Researcher: The starting design is a 73-residue minibinder: SVLTLSELIQNVIKGFAQGVPEEEIRRELRQILKQQDPGVSDDELEFMADFIMRKARERYNFGLRIAAAENNQ

Its target is a CopG family transcriptional regulator from Chloroflexineae: MQGRFTIPTRIYLEPAERERLLALLQREGRTLDDLVTALVTAHLAHAPEPSSEQRERAVGETVVGELHQRRTELRRLRFKLHDPHNEPPHWLRTMVSELETEISRLEVLQDRWT

Co-folded model of the target and the binder:
Amino acid sequence: MQGRFTIPTRIYLEPAERERLLALLQREGRTLDDLVTALVTAHLAHAPEPSSEQRERAVGETVVGELHQRRTELRRLRFKLHDPHNEPPHWLRTMVSELETEISRLEVLQDRWT
Amino acid sequence: SVLTLSELIQNVIKGFAQGVPEEEIRRELRQILKQQDPGVSDDELEFMADFIMRKARERYNFGLRIAAAENNQ
Repeated sequence: MQGRFTIPTRIYLEPAERERLLALLQREGRTLDDLVTALVTAHLAHAPEPSSEQRERAVGETVVGELHQRRTELRRLRFKLHDPHNEPPHWLRTMVSELETEISRLEVLQDRWT
Repeated sequence: SVLTLSELIQNVIKGFAQGVPEEEIRRELRQILKQQDPGVSDDELEFMADFIMRKARERYNFGLRIAAAENNQ
């Protein structure tokens, strides 16, 4: 490791895509980290530097995307919470509360950046 | 004492910022969760760990994006 920062993230793949990726990595003798790093680096080499306006717009779009994901997650957790076939674990209510607080904070940011 | 959900998320964020491998962070998180609730099932433990790791990852990455936008003013 040459002192590079790590960026923890998730790649959303359909099950068949995941199997193809793992087979590709094994065939090429690469780790997922190496592949993703190479792809991001190559993309950045071709991307123009964004203006301040483009960066601010990107932040606004990021906030909107984060809100969408959080609201979708909240709906799923609330559905689990009211599932009549299973007793919900007590920590599920805490997760819902944390998510509601996060959504409120993001809504404030949305008003600021859009 | 018992760590809250918010404190657990912040501890994971700190691990990300320090460059601790994600697998090590998750292992330590799992140990803390089990110690705080020894009766938790393995399925519930993994669900809790997944949630905390996901929240921490989302907040850490979001913070990086916001900081990048602000530093280019």

How does the binder sit?

Modeller: All structures and binding outcomes here are computational estimates, with nothing measured. The binder's third helix supplies most of the interface. Its F47, M48 and F51 gather around target M95, its charged middle faces target R70, E73 and E102, and its F62 and I66 lie against target V63 and V59, respectively. Its first helix also reaches target E98.

Researcher: Choose a label for the binder mutation E to G at position 58: beneficial, detrimental or neutral.

Modeller: Detrimental, by prediction. Binder E58 forms a salt bridge with target R70, though it also lies near target E73 and E102. Glycine yields no reliable bound arrangement, so the bridge may matter in this setting. The starting design remains the current lead.

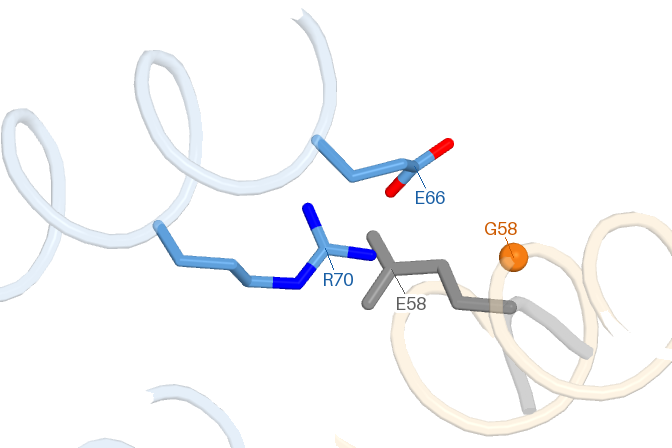
E to G at position 58, with the old side chain gray, the new residue orange, and target E66 and R70 blue. Here and below, any dashes link polar atoms that lie close in one sampled model; some don't hold up in repeat predictions, and the text doesn't count them.

Researcher: Is binding diminished with N to L at position 72?

Modeller: No, predicted binding is undiminished. Binder N72, at the end of the third helix, rests against target R55. Leucine keeps no consistent contact, suggesting that this touch contributes little. Asparagine stays.

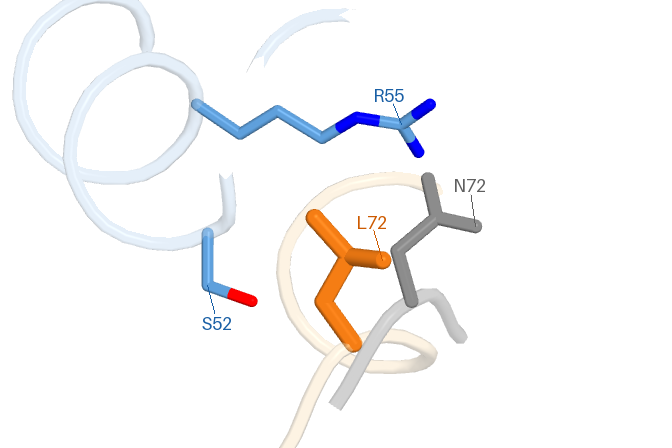
N to L at position 72, with target S52 and R55.

Researcher: True or false: K to A at position 55 changes binding very little.

Modeller: False; predicted binding deteriorates, so lysine stays. Binder K55 pairs with target E73 and E102, despite the nearby positive charge of target R70. The alanine variant cannot be placed confidently, perhaps because a methyl group offers those glutamates no polar partner.

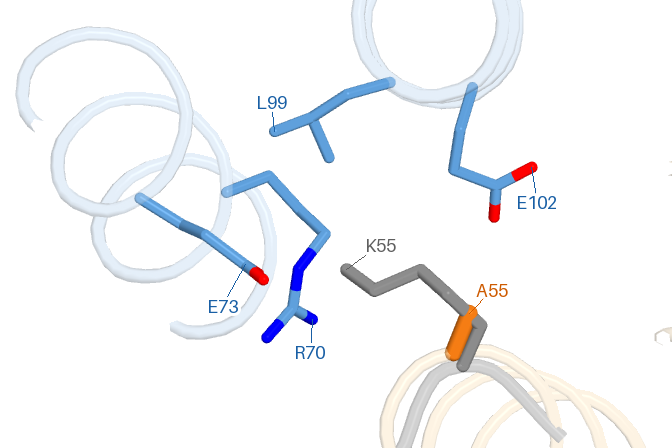
K to A at position 55, with target R70, E73, L99 and E102.

Researcher: Might E to R at position 58 be expected to bind more poorly?

Modeller: Yes, poorer binding is expected, and the mutation is dropped. Reversing the charge plausibly turns attraction to target R70 into repulsion, although there is no dependable structure to confirm it.

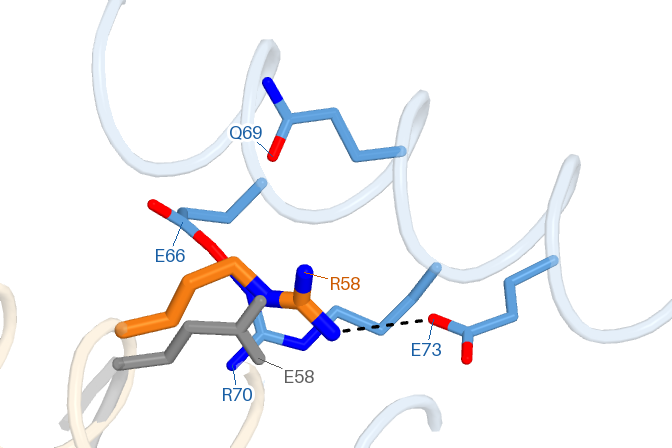
E to R at position 58, with target E66, Q69, R70 and E73.

Researcher: Describe the change in predicted affinity from N to Q at position 72.

Modeller: Predicted affinity holds steady. The longer amide still lies against target R55 and adds a hydrogen bond to it, without evident benefit. The current lead stands.

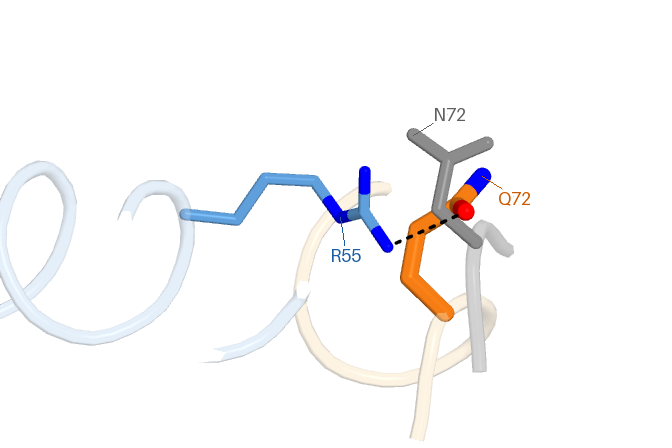
N to Q at position 72, with target R55.

Researcher: Is N to G at position 72 beneficial, detrimental or neutral?

Modeller: Neutral in the predictions, and not kept. The side chain is gone, but the binder backbone hydrogen-bonds to target R55. This position seems tolerant of quite different residues.

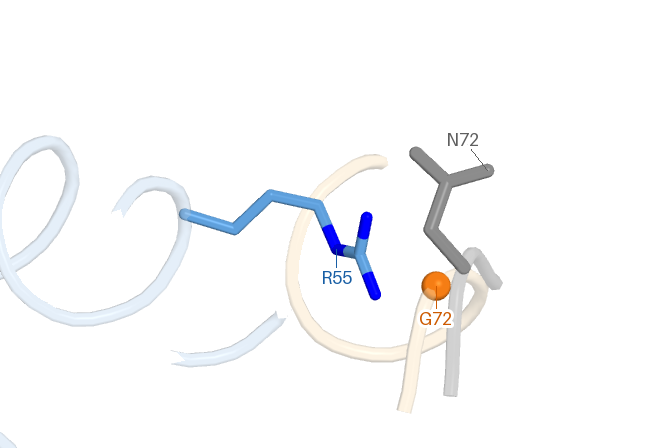
N to G at position 72, with target R55.

Researcher: Does E to Y at position 44 diminish binding?

Modeller: Yes, modelled binding is diminished, so glutamate stays. Binder E44 leans on target W91, whereas the tyrosine variant has no trustworthy placement. The ring may be too bulky here, but the contacts do not settle the cause.

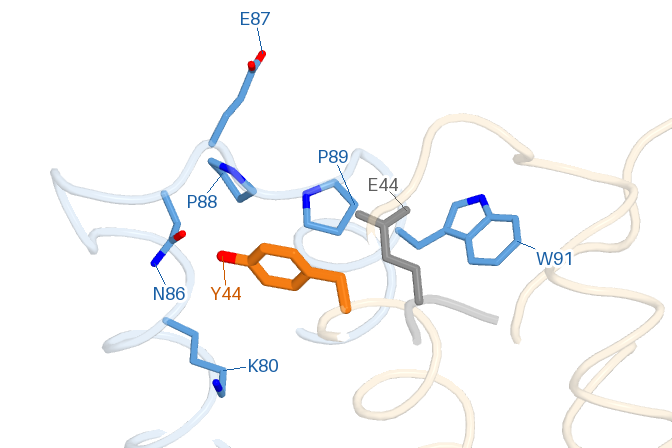
E to Y at position 44, with target K80, P89 and W91.

Researcher: True or false: Y to W at position 60 makes little difference.

Modeller: True, as computed. Tryptophan keeps tyrosine's contact with target P8, reaches target F5 and hydrogen-bonds to the backbone of target T6. Binder F16 and V20 also engage that threonine. Why these additions bring no gain is unclear, and tyrosine stays.

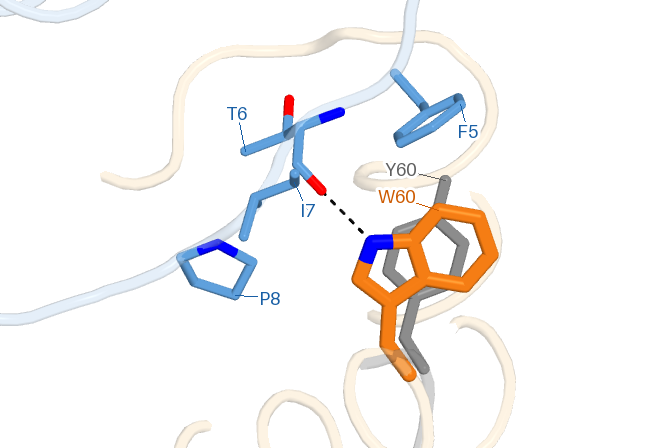
Y to W at position 60, with target F5, T6, I7 and P8.

Researcher: Might F to L at position 62 weaken binding?

Modeller: No; it is predicted to bind far better, and becomes the current lead. Phenylalanine touches target T62, V63, E66, L106 and L109, while leucine keeps only T62 and V63. Meanwhile, binder R65 gains a hydrogen bond to target T62, binder I66 reaches target L109, and binder A69 meets target R55. Binder K55 loses its bridge to target E102, and binder E58 no longer lies near that like charge. The smaller hydrophobic side chain may let the helix settle more favorably.

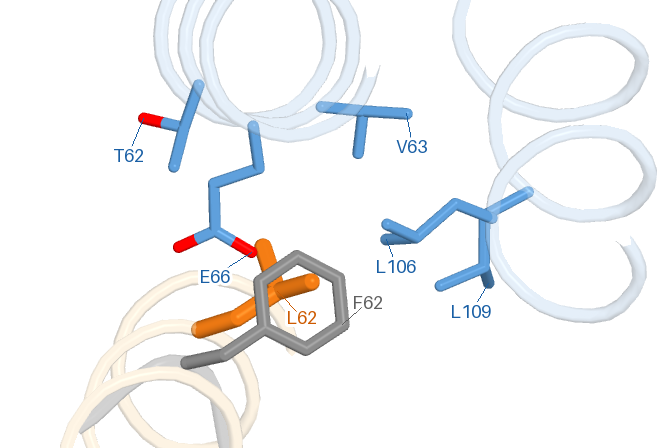
F to L at position 62, with target T62, V63, E66, L106 and L109.

Researcher: How does predicted affinity respond to K to Q at position 55?

Modeller: Predicted affinity rises, and this step is carried forward. In the current lead, lysine bridges to target E73 and touches target L99, but sits near positive target R70. Glutamine hydrogen-bonds to E73, and binder F51 gains contacts with target E73 and E98. Glutamine probably relieves repulsion while keeping a polar link that alanine cannot offer.

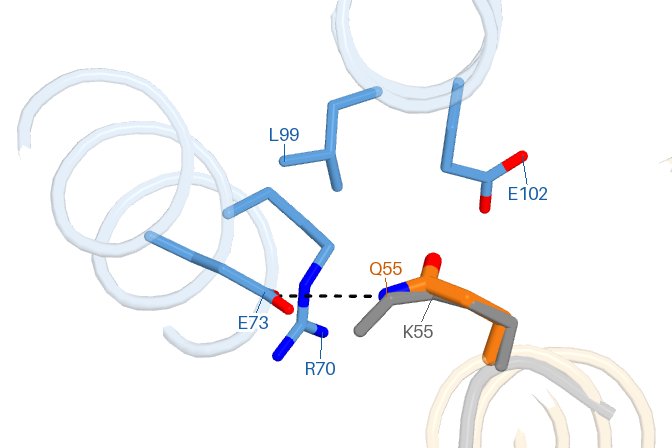
K to Q at position 55, with target R70, E73, L99 and E102.

Researcher: Beneficial, detrimental or neutral: R to K at position 59?

Modeller: Neutral, by prediction. Arginine bridges to target E98 and E102; lysine keeps the E102 bridge and lies against like-charged target R105. Binder Q55 gains a hydrogen bond to target R70, which may offset the loss. Arginine stays.

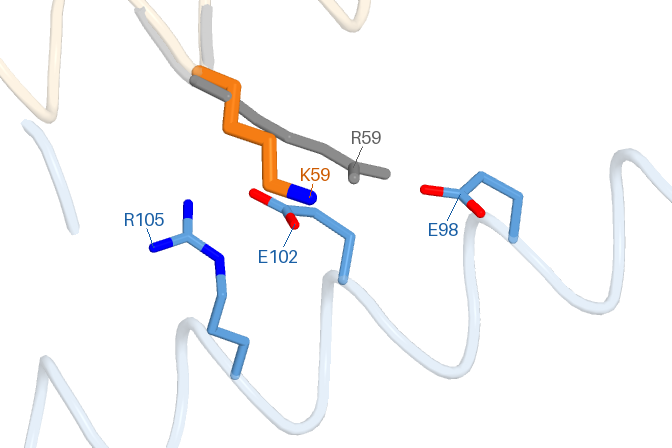
R to K at position 59, with target E98, E102 and R105.

Researcher: Is binding diminished with I to K at position 66?

Modeller: Yes, predicted binding is greatly diminished, so isoleucine stays. Binder I66 nestles against target V59 and L109, and the lysine variant has no reliable fit. Putting a charge between those hydrophobic side chains is probably costly.

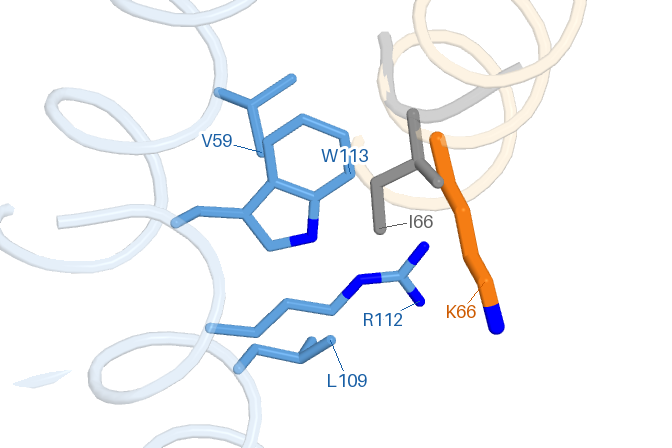
I to K at position 66, overlaid on the earlier design's pose, with target V59, L109, R112 and W113.

Researcher: True or false: R to Q at position 65 leaves binding much the same.

Modeller: True, as modelled. Glutamine preserves arginine's hydrogen bond to target T62, adds one to the backbone of target A58 and touches target V59. A positive charge appears unnecessary here, but the current lead is unchanged.

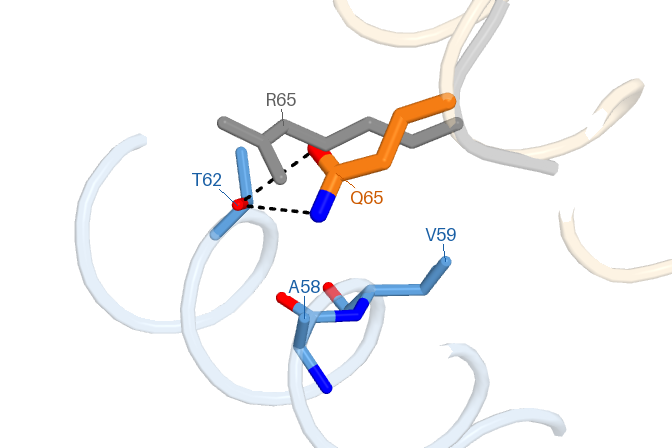
R to Q at position 65, with target A58, V59 and T62.

Researcher: Would you expect poorer binding from I to G at position 66?

Modeller: Yes, far poorer binding is expected, and the mutation is dropped. Glycine removes the side chain that meets target V59 and L109, leaving the binder's placement uncertain. It may also loosen the helix, but lost hydrophobic packing would explain both this result and lysine's.

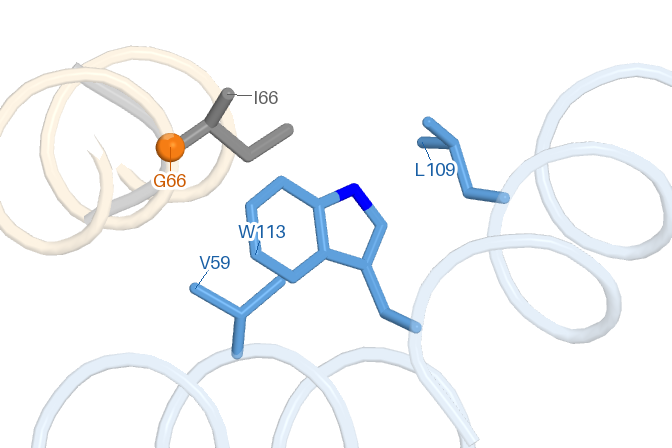
I to G at position 66, overlaid on the earlier design's pose, with target V59, L109 and W113.

Researcher: Describe the predicted effect of E to Q at position 44.

Modeller: Predicted affinity holds steady, and glutamate stays. Both side chains rest on target W91. Taken with the tyrosine step, this suggests that shape matters more than charge here.

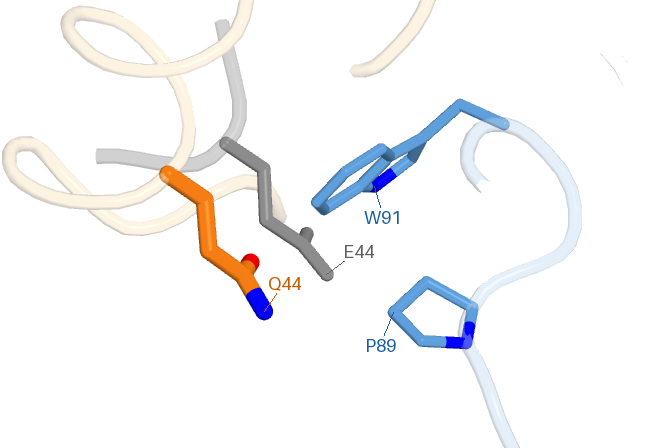
E to Q at position 44, with target P89 and W91.

Researcher: On the current lead, is E to G at position 58 beneficial, detrimental or neutral?

Modeller: Beneficial, by prediction, and it is kept. Binder E58 now has no bridge to target R70 and instead presses against negative target E66. Glycine only grazes E66, while binder Q55 gains a hydrogen bond to target R70 and binder F51 trades target E98 for L77. The same mutation ranks worse on the starting design, plausibly because it removes an attraction there and a repulsion here.

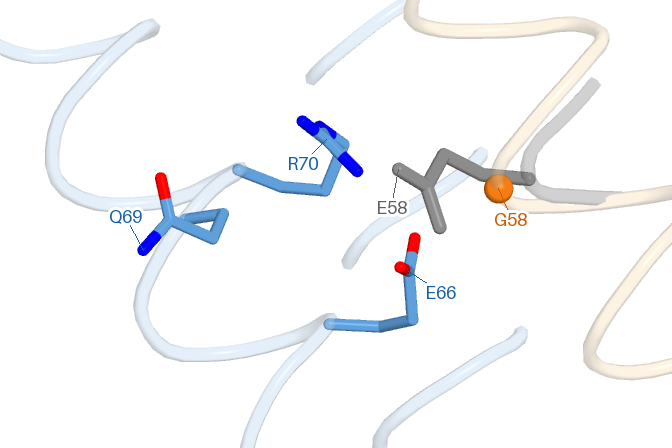
E to G at position 58, with target E66, Q69 and R70.

Researcher: Does R to K at position 65 diminish binding?

Modeller: No, computed binding is undiminished. Lysine still touches target T62 but loses the hydrogen bond to it and the contact with target A58, so both seem dispensable. Arginine stays.

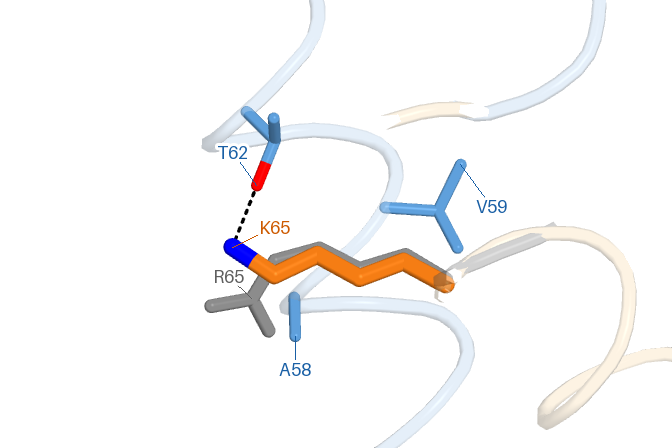
R to K at position 65, with target A58, V59 and T62.

Researcher: Which design ranks best overall?

Modeller: The one combining F to L at position 62, K to Q at position 55 and E to G at position 58. It has a confidently modelled interface and is predicted to bind far better than the start: SVLTLSELIQNVIKGFAQGVPEEEIRRELRQILKQQDPGVSDDELEFMADFIMRQARGRYNLGLRIAAAENNQ

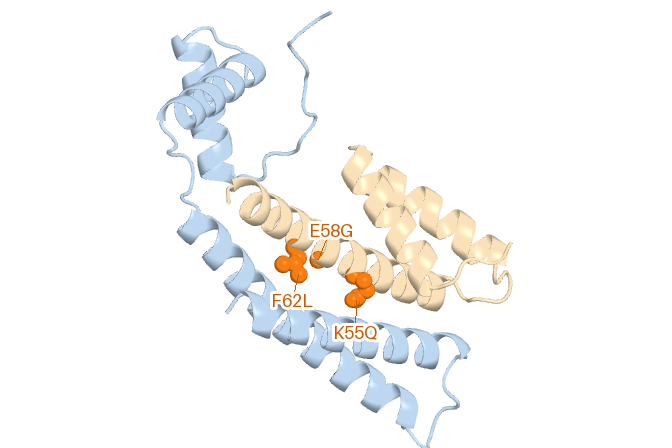
The final complex, with the target pale blue, the binder pale orange and side chains that differ from the start as orange spheres.

Researcher: What does this target want from a binder?

Modeller: The predictions favor hydrophobic side chains of suitable size along the third helix: leucine over phenylalanine at position 62, against target T62 and V63, and isoleucine at 66, against target V59 and L109. They favor a neutral amide at 55, hydrogen-bonding to target R70 and E73. With binder L62 and Q55 in place, glycine is preferred to glutamate at 58, beside target E66.

Binder L5, F47, M48 and F51 cover the patch around target M95, and binder R54 and E70 pair with target E73 and R112, respectively, though no mutation tests these. Binder position 59 accepts either arginine or lysine opposite target E102, while the substitutions at 60, 65 and 72 make little predicted difference.

The predictions argue most strongly against lysine or glycine at 66. On the starting design, they also disfavor tyrosine at 44, alanine at 55, and glycine or arginine at 58, where glutamate still pairs with target R70.